# Side-chain swaps in a minibinder against VasD

The target is the type VI secretion system protein VasD from Amphritea.

Target sequence: MFQGLMERFWRQLFVLLIATSFLSGCSTVSDMLSDDEPPPPPPELIISVIADSGVNQDLDGRPSPTVLRIYQLEDDALFKESDFFALYDADNSLLAGDLLLRDEMVVNPGGSALKKTLLDDDTEFVGVLAAFQNTDNGVMKKVVAVNAEKDQSVQVRLKDNQLTLVLLD

Starting binder sequence: NELQQQLLKIVFRLIQRLQQERNQGQGGQGGERARRRQRRLQHLLQNKEQYAPDNPELRRLLDRYEAYLQRQQ

Co-folded model of the target and the binder:
Amino acid sequence: MFQGLMERFWRQLFVLLIATSFLSGCSTVSDMLSDDEPPPPPPELIISVIADSGVNQDLDGRPSPTVLRIYQLEDDALFKESDFFALYDADNSLLAGDLLLRDEMVVNPGGSALKKTLLDDDTEFVGVLAAFQNTDNGVMKKVVAVNAEKDQSVQVRLKDNQLTLVLLD
Amino acid sequence: NELQQQLLKIVFRLIQRLQQERNQGQGGQGGERARRRQRRLQHLLQNKEQYAPDNPELRRLLDRYEAYLQRQQ
Repeated sequence: MFQGLMERFWRQLFVLLIATSFLSGCSTVSDMLSDDEPPPPPPELIISVIADSGVNQDLDGRPSPTVLRIYQLEDDALFKESDFFALYDADNSLLAGDLLLRDEMVVNPGGSALKKTLLDDDTEFVGVLAAFQNTDNGVMKKVVAVNAEKDQSVQVRLKDNQLTLVLLD
Repeated sequence: NELQQQLLKIVFRLIQRLQQERNQGQGGQGGERARRRQRRLQHLLQNKEQYAPDNPELRRLLDRYEAYLQRQQ
């Protein structure tokens, strides 16, 4: 009995709140009524990783699993300026207010991985850091500009100590 | 659970940015981004059960923001 009465009270409270919103003003009411479409869901980021069979070789030449860090950034300047070791050790403090979200992925030699997450509304760039053991002539980080107004998909390719990052359209 | 923590960060930042803009008396002007933030929060409020079925922190955050909006009326 009390449960049903509370449900009717909550429903009537909700209807009353809608009605008061319509009484705020003529132009405001007209704009609300003319915009009948429900607001769209937040856009998603899809991260695809493809690793070659010879990726991330150790001192004996054996391929190894590779740790990737994925950064959603408001600005790419600090990410671009920082070296790999500085970022790996202290990315939170080094990137500071540029860093919006951080993800981690691990991929095996000859394998692939896929991660799906939400885009932060303030995201302007996606940065990737690959923790290769051999840093000699390595490409350990890359960044691409993205558009947080729509779904975005990026592809990461790993070979030896080389990282490639592209935005897919 | 990591996705739920990231969603909480995203929603908290959306609310923070919108409240800063309103408190400075700038509400709505300057742009597309403020309107986009408001639409994204409206979607989340309309779909709380989809986004926060087992996330009481996110539900509490969305409920507080909804109450804040009702006080502005």

All structures and binding changes described here are computational predictions, not experimental observations.

Round 1. The starting binder takes two swaps, Leu3 to Ser and Arg37 to Val. Leu3 grazes target Thr117, while Arg37 forms salt bridges with target Asp121 and Asp122. The variant is predicted to engage VasD far less strongly than the start, which remains the running best. No reliable pose emerges. Losing the salt bridges is a plausible cause, though the two effects cannot be separated.

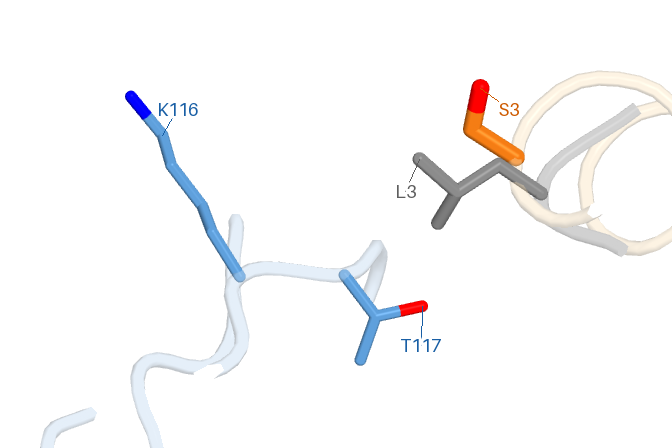
Leu3 to Ser is overlaid on the earlier pose near target Lys116 and Thr117, with the old side chain gray, the new one orange and target residues blue. Dashes in these pictures mark polar contacts in a single prediction; the text goes by what most predictions agree on, which may be fewer bonds.

Round 2. The swaps are Ile10 to Val, Arg13 to Phe, Arg37 to His and Gln42 to Leu. On the target, Ile10 touches Leu101, Leu118 and Asp120, Arg13 holds Leu100 and Asp120, Arg37 pairs with Asp121 and Asp122, and Gln42 meets Pro39. The variant is expected to be much less able to bind and is dropped. It cannot be placed with confidence, perhaps because two positive charges facing the aspartates are gone.

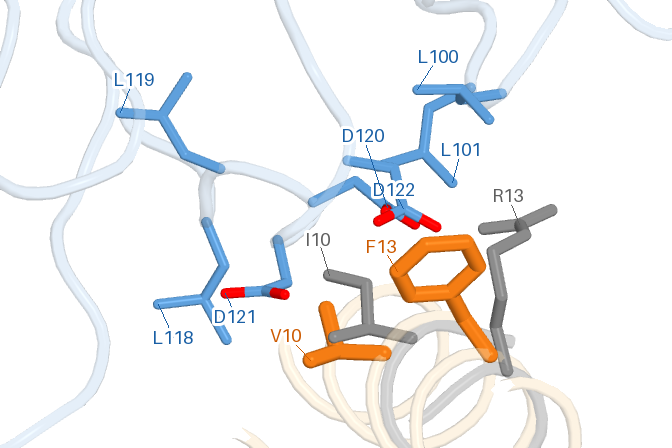
Arg13 to Phe and Ile10 to Val are overlaid on the earlier pose near target Leu100, Leu101, Leu118 and Asp120.

Round 3. His43 to Tyr replaces a second-helix residue that lies along target Pro39 through Pro42 and hydrogen-bonds to the Pro39 backbone. The modelled interaction is strengthened, and the swap is kept. The binder shifts, setting Tyr43 against target Pro40 and Pro41. Binder Leu7 reaches Pro42 and Tyr51 reaches Pro41, while Gln46 leaves Pro39. Aromatic rings stack well on prolines, which may explain the gain.

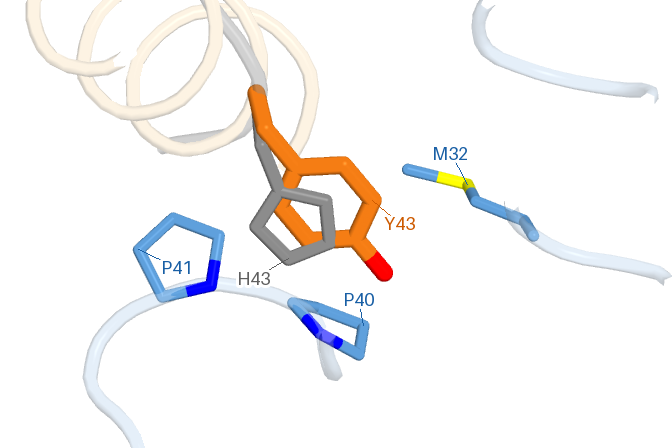
His43 to Tyr appears in the new pose near target Pro40 and Pro41.

Round 4. Leu3 to Gln changes a contact with target Thr117, and Tyr43 to Gln changes the contact with target Pro40 and Pro41. The predicted binding call is a large loss, and neither swap is kept. No dependable pose remains. A flexible amide is probably a poor substitute for the ring on the prolines, although position 3 may contribute.

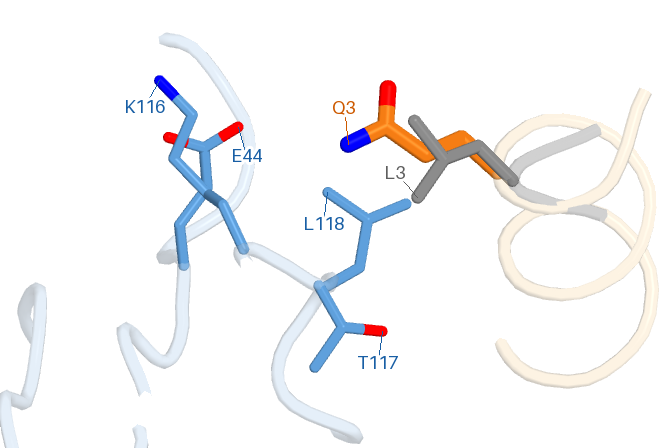
Leu3 to Gln is shown near target Glu44, Thr117 and Leu118.

Round 5. Arg13 to Ile replaces a first-helix residue that rests on target Leu100 and forms a salt bridge with Asp120. Computed affinity falls far below that of the running best, which stands. The model finds no convincing complex. Isoleucine offers hydrocarbon surface but lacks the reach and charge this site appears to need.

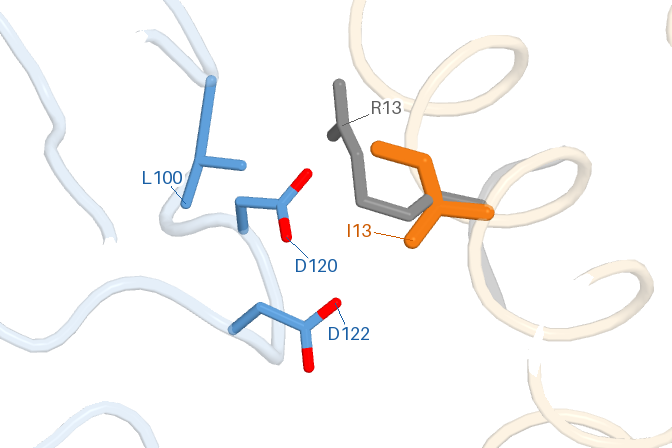
Arg13 to Ile is overlaid on the earlier pose near target Leu100, Asp120 and Asp122.

Round 6. Gln6 to Leu replaces an amide that hydrogen-bonds to Asp103 and Thr117 in the target's strands. The variant is predicted to engage VasD much less strongly than the running best and is discarded. Its placement is uncertain. Leucine is similar in size but cannot make these bonds, suggesting that they help anchor the first helix.

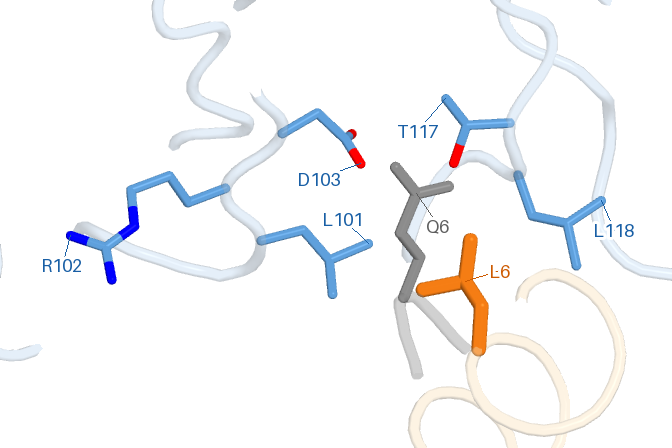
Gln6 to Leu is shown near target Leu101, Asp103 and Thr117.

Round 7. Arg33 to Lys alters a second-helix residue paired with target Glu124. The swap is expected to leave the binder better able to bind and is carried forward. Lys33 keeps the salt bridge as the pose shifts. Binder Arg17 now lies against target Asp122, and Arg40 hydrogen-bonds to the backbone of target Glu149. These additions may outweigh the approach of binder Glu32 to the like-charged Glu149.

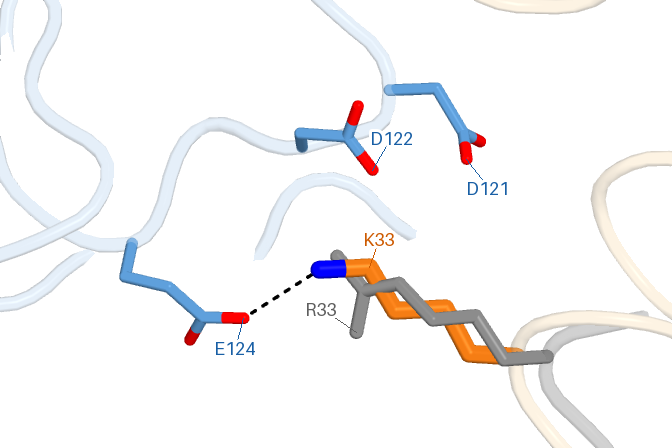
Arg33 to Lys is shown near target Asp121, Asp122 and Glu124.

Round 8. Lys9 to Val shortens a side chain lying against target Leu101. The modelled interaction is greatly weakened, so lysine stays. Val9 still touches Leu101, but the binder moves: its Leu7 and Ile10 leave target Pro42, and its Arg17 no longer rests against Asp122. The cost probably comes from this displacement, and valine's low helix propensity may add to it.

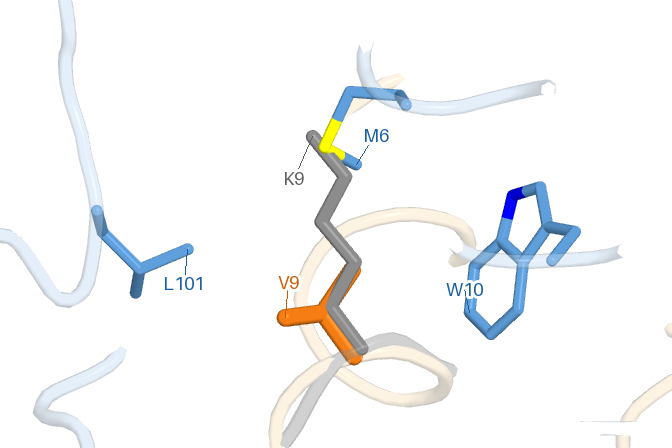
Lys9 to Val appears in the new pose near target Met6, Trp10 and Leu101.

Round 9. The swaps are Leu3 to Arg, Leu14 to Met, Gln20 to Glu and Gln70 to Arg. Leu3 touches target Thr117, Leu14 brushes target Asp121, and neither glutamine makes a lasting contact. The predicted call is a gain, and all four enter the running best. Arg3 pairs with target Glu44 and lies on Leu118, Met14 settles against Asp121, and binder Glu32 is no longer close to target Glu149. Glu20 and Arg70 find no steady partner. The new salt bridge and closer packing are likely contributors, but no swap is tested alone.

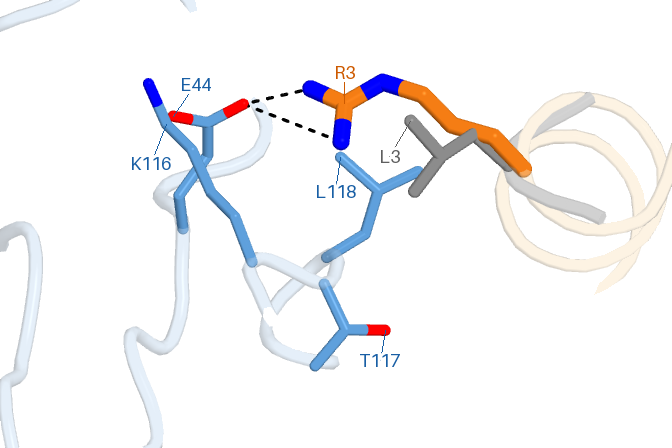
Leu3 to Arg is shown near target Glu44, Thr117 and Leu118.

Round 10. Arg13 to Trp replaces a residue that hydrogen-bonds to the backbone of target Leu100, pairs with Asp120 and rests against both. Computed affinity drops steeply, and arginine is retained. No trustworthy pose is found. As with isoleucine, hydrophobic bulk seems unable to replace the charged group.

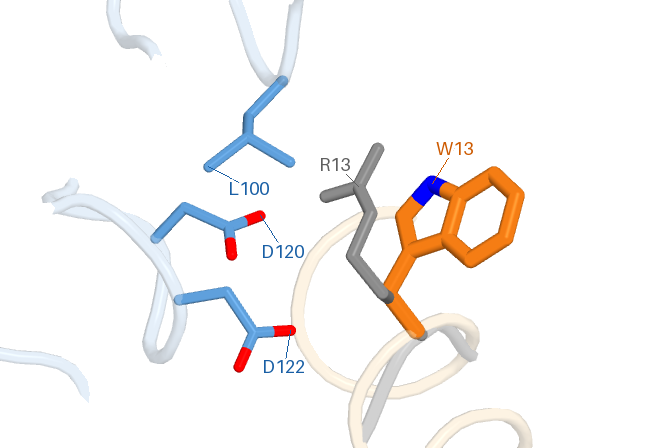
Arg13 to Trp is overlaid on the earlier pose near target Leu100, Asp120 and Asp122.

Round 11. Tyr51 to Phe removes the hydroxyl from a residue that touches target Pro41 and hydrogen-bonds to its backbone. The variant is predicted to engage VasD far less strongly and is set aside. Phe51 has no stable contact, and the pose shifts. Binder Tyr43 and Leu44 meet target Pro42, but Leu7 and Ile10 leave it, and Arg40 leaves Pro41. In this design, the hydroxyl probably helps hold the proline loop in place.

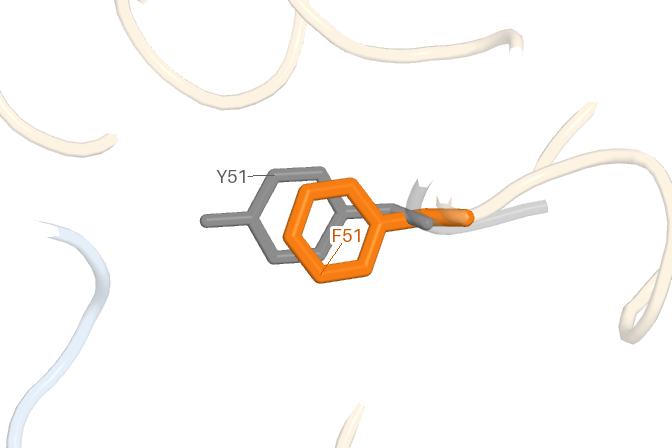
Tyr51 to Phe appears in the new pose, with no target residue near enough to draw.

Round 12. Gln19 to Lys comes with Leu44 to Phe. Gln19 has no steady partner, and Leu44 only skims target Pro41. The variant is expected to be better able to bind, and both swaps are kept. Lys19 makes no lasting contact, whereas Phe44 covers target Pro41 and Pro42, making it the likelier, though unproven, cause. Binder Tyr51 loses its hold on Pro41, so the new ring may take over its role.

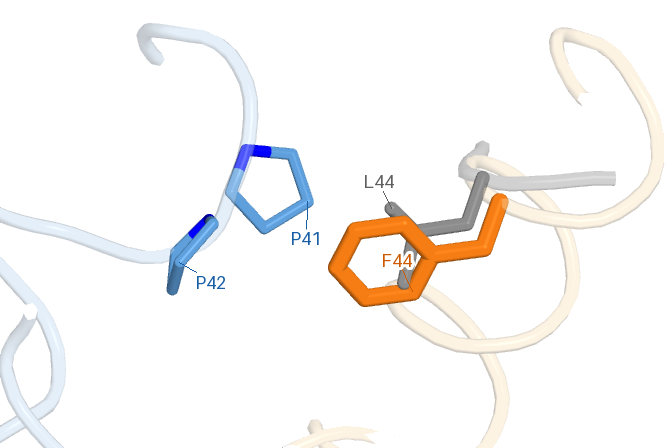
Leu44 to Phe is shown near target Pro41 and Pro42.

Round 13. Lys33 to Gly removes a side chain that now pairs with target Asp122 and Glu124. The modelled interaction is much weakened, and the running best stands. Gly33 makes no steady contact, although binder Gln6 gains one with target Leu101. The lost salt bridges probably dominate, and glycine may also loosen the helix.

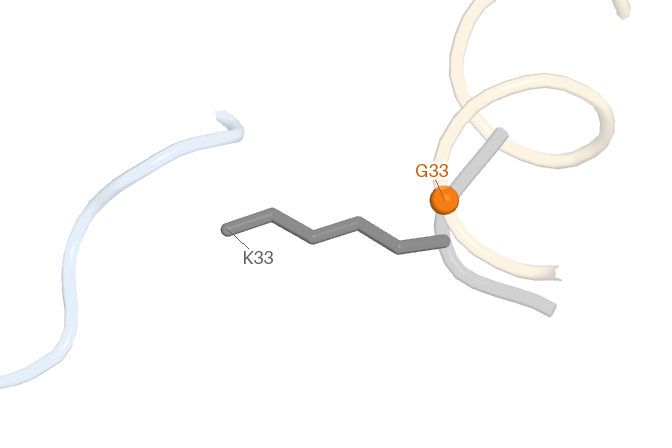
Lys33 to Gly appears in the new pose, with no target residue near enough to draw.

Round 14. The swaps are Gln6 to Met, Met14 to Asn, Lys33 to Tyr and Phe44 to Ser. On the target, Gln6 bonds to Asp103 and Thr117, Met14 touches Asp121, Lys33 pairs with Asp122 and Glu124, and Phe44 covers Pro41 and Pro42. The predicted call is a heavy loss, and none is kept. No reliable complex forms, plausibly because hydrogen bonds, charge pairs and ring packing are removed together.

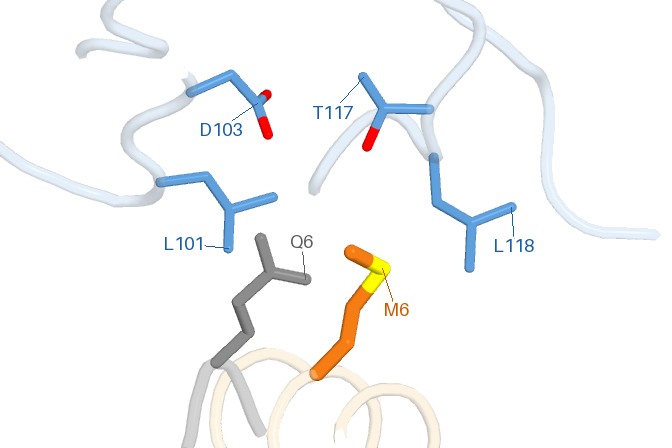
Gln6 to Met is shown near target Leu101, Asp103 and Thr117.

Round 15. The swaps are Arg3 to Gln, Met14 to Asn, Gln29 to Arg and Phe44 to Leu. On the target, Arg3 meets Glu44 and Leu118, Met14 touches Asp121, and Phe44 covers Pro41 and Pro42. Gln29, in a binder loop, has no steady partner. Computed affinity decreases, and the running best is unchanged. Gln3 keeps the Leu118 contact and Asn14 hydrogen-bonds to Asp121, but Arg29 and Leu44 make no lasting contact. The Glu44 salt bridge disappears, as does one between binder Arg36 and Asp121. These losses and the uncovered prolines may share the blame.

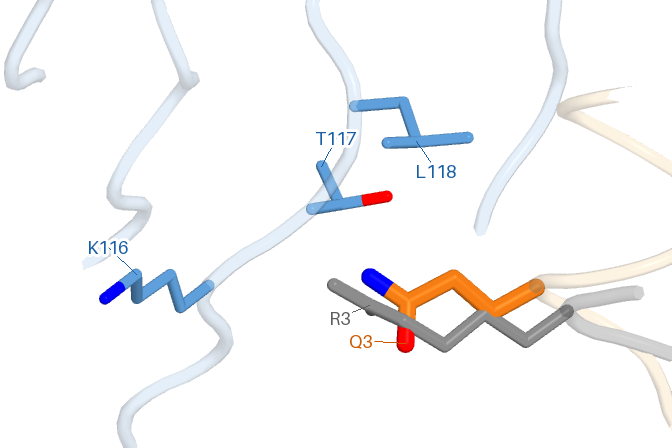
Arg3 to Gln appears in the new pose near target Lys116, Thr117 and Leu118.

The best design overall comes from round 12 and is predicted to bind far better than the start, with a confidently modelled interface. It carries Leu3 to Arg, Leu14 to Met, Gln19 to Lys, Gln20 to Glu, Arg33 to Lys, His43 to Tyr, Leu44 to Phe and Gln70 to Arg.

Final binder sequence: NERQQQLLKIVFRMIQRLKEERNQGQGGQGGEKARRRQRRLQYFLQNKEQYAPDNPELRRLLDRYEAYLRRQQ

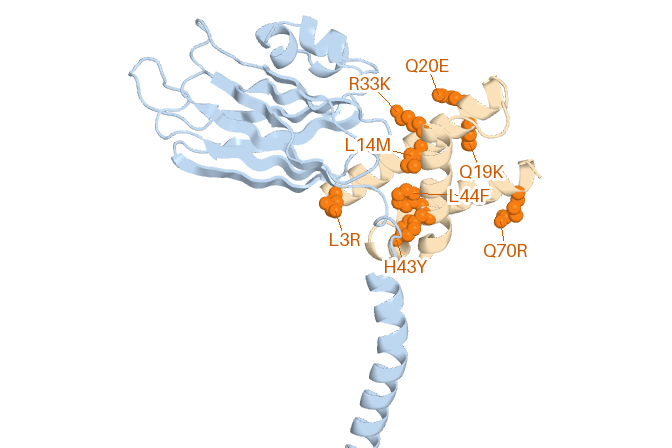
The final complex shows the target in pale blue and the binder in pale orange, with side chains changed from the start as orange spheres.

The predictions favor a binder that surrounds VasD's acidic stretch (Asp120, Asp121, Asp122 and Glu124) with positive charge, supplied by Arg13, Arg17, Lys33, Arg36, Arg37 and Arg40. Single swaps support this at positions 13 and 33, while the rest is mainly inferred from contacts. Along the first helix, they favor a hydrogen-bonding amide at position 6, lysine over valine at 9, nonpolar side chains at 7 and 10 against target Leu118, and probably arginine at 3 to reach target Glu44. Against the target's proline loop, they favor aromatic rings at binder positions 43 and 44.

The predictions disfavor hydrophobic replacements for binder Gln6 or Arg13, glycine at 33, and removal of the Tyr51 hydroxyl while it holds the target backbone. Even a swap that preserves its own contact can be costly in the model if the rest of the binder moves.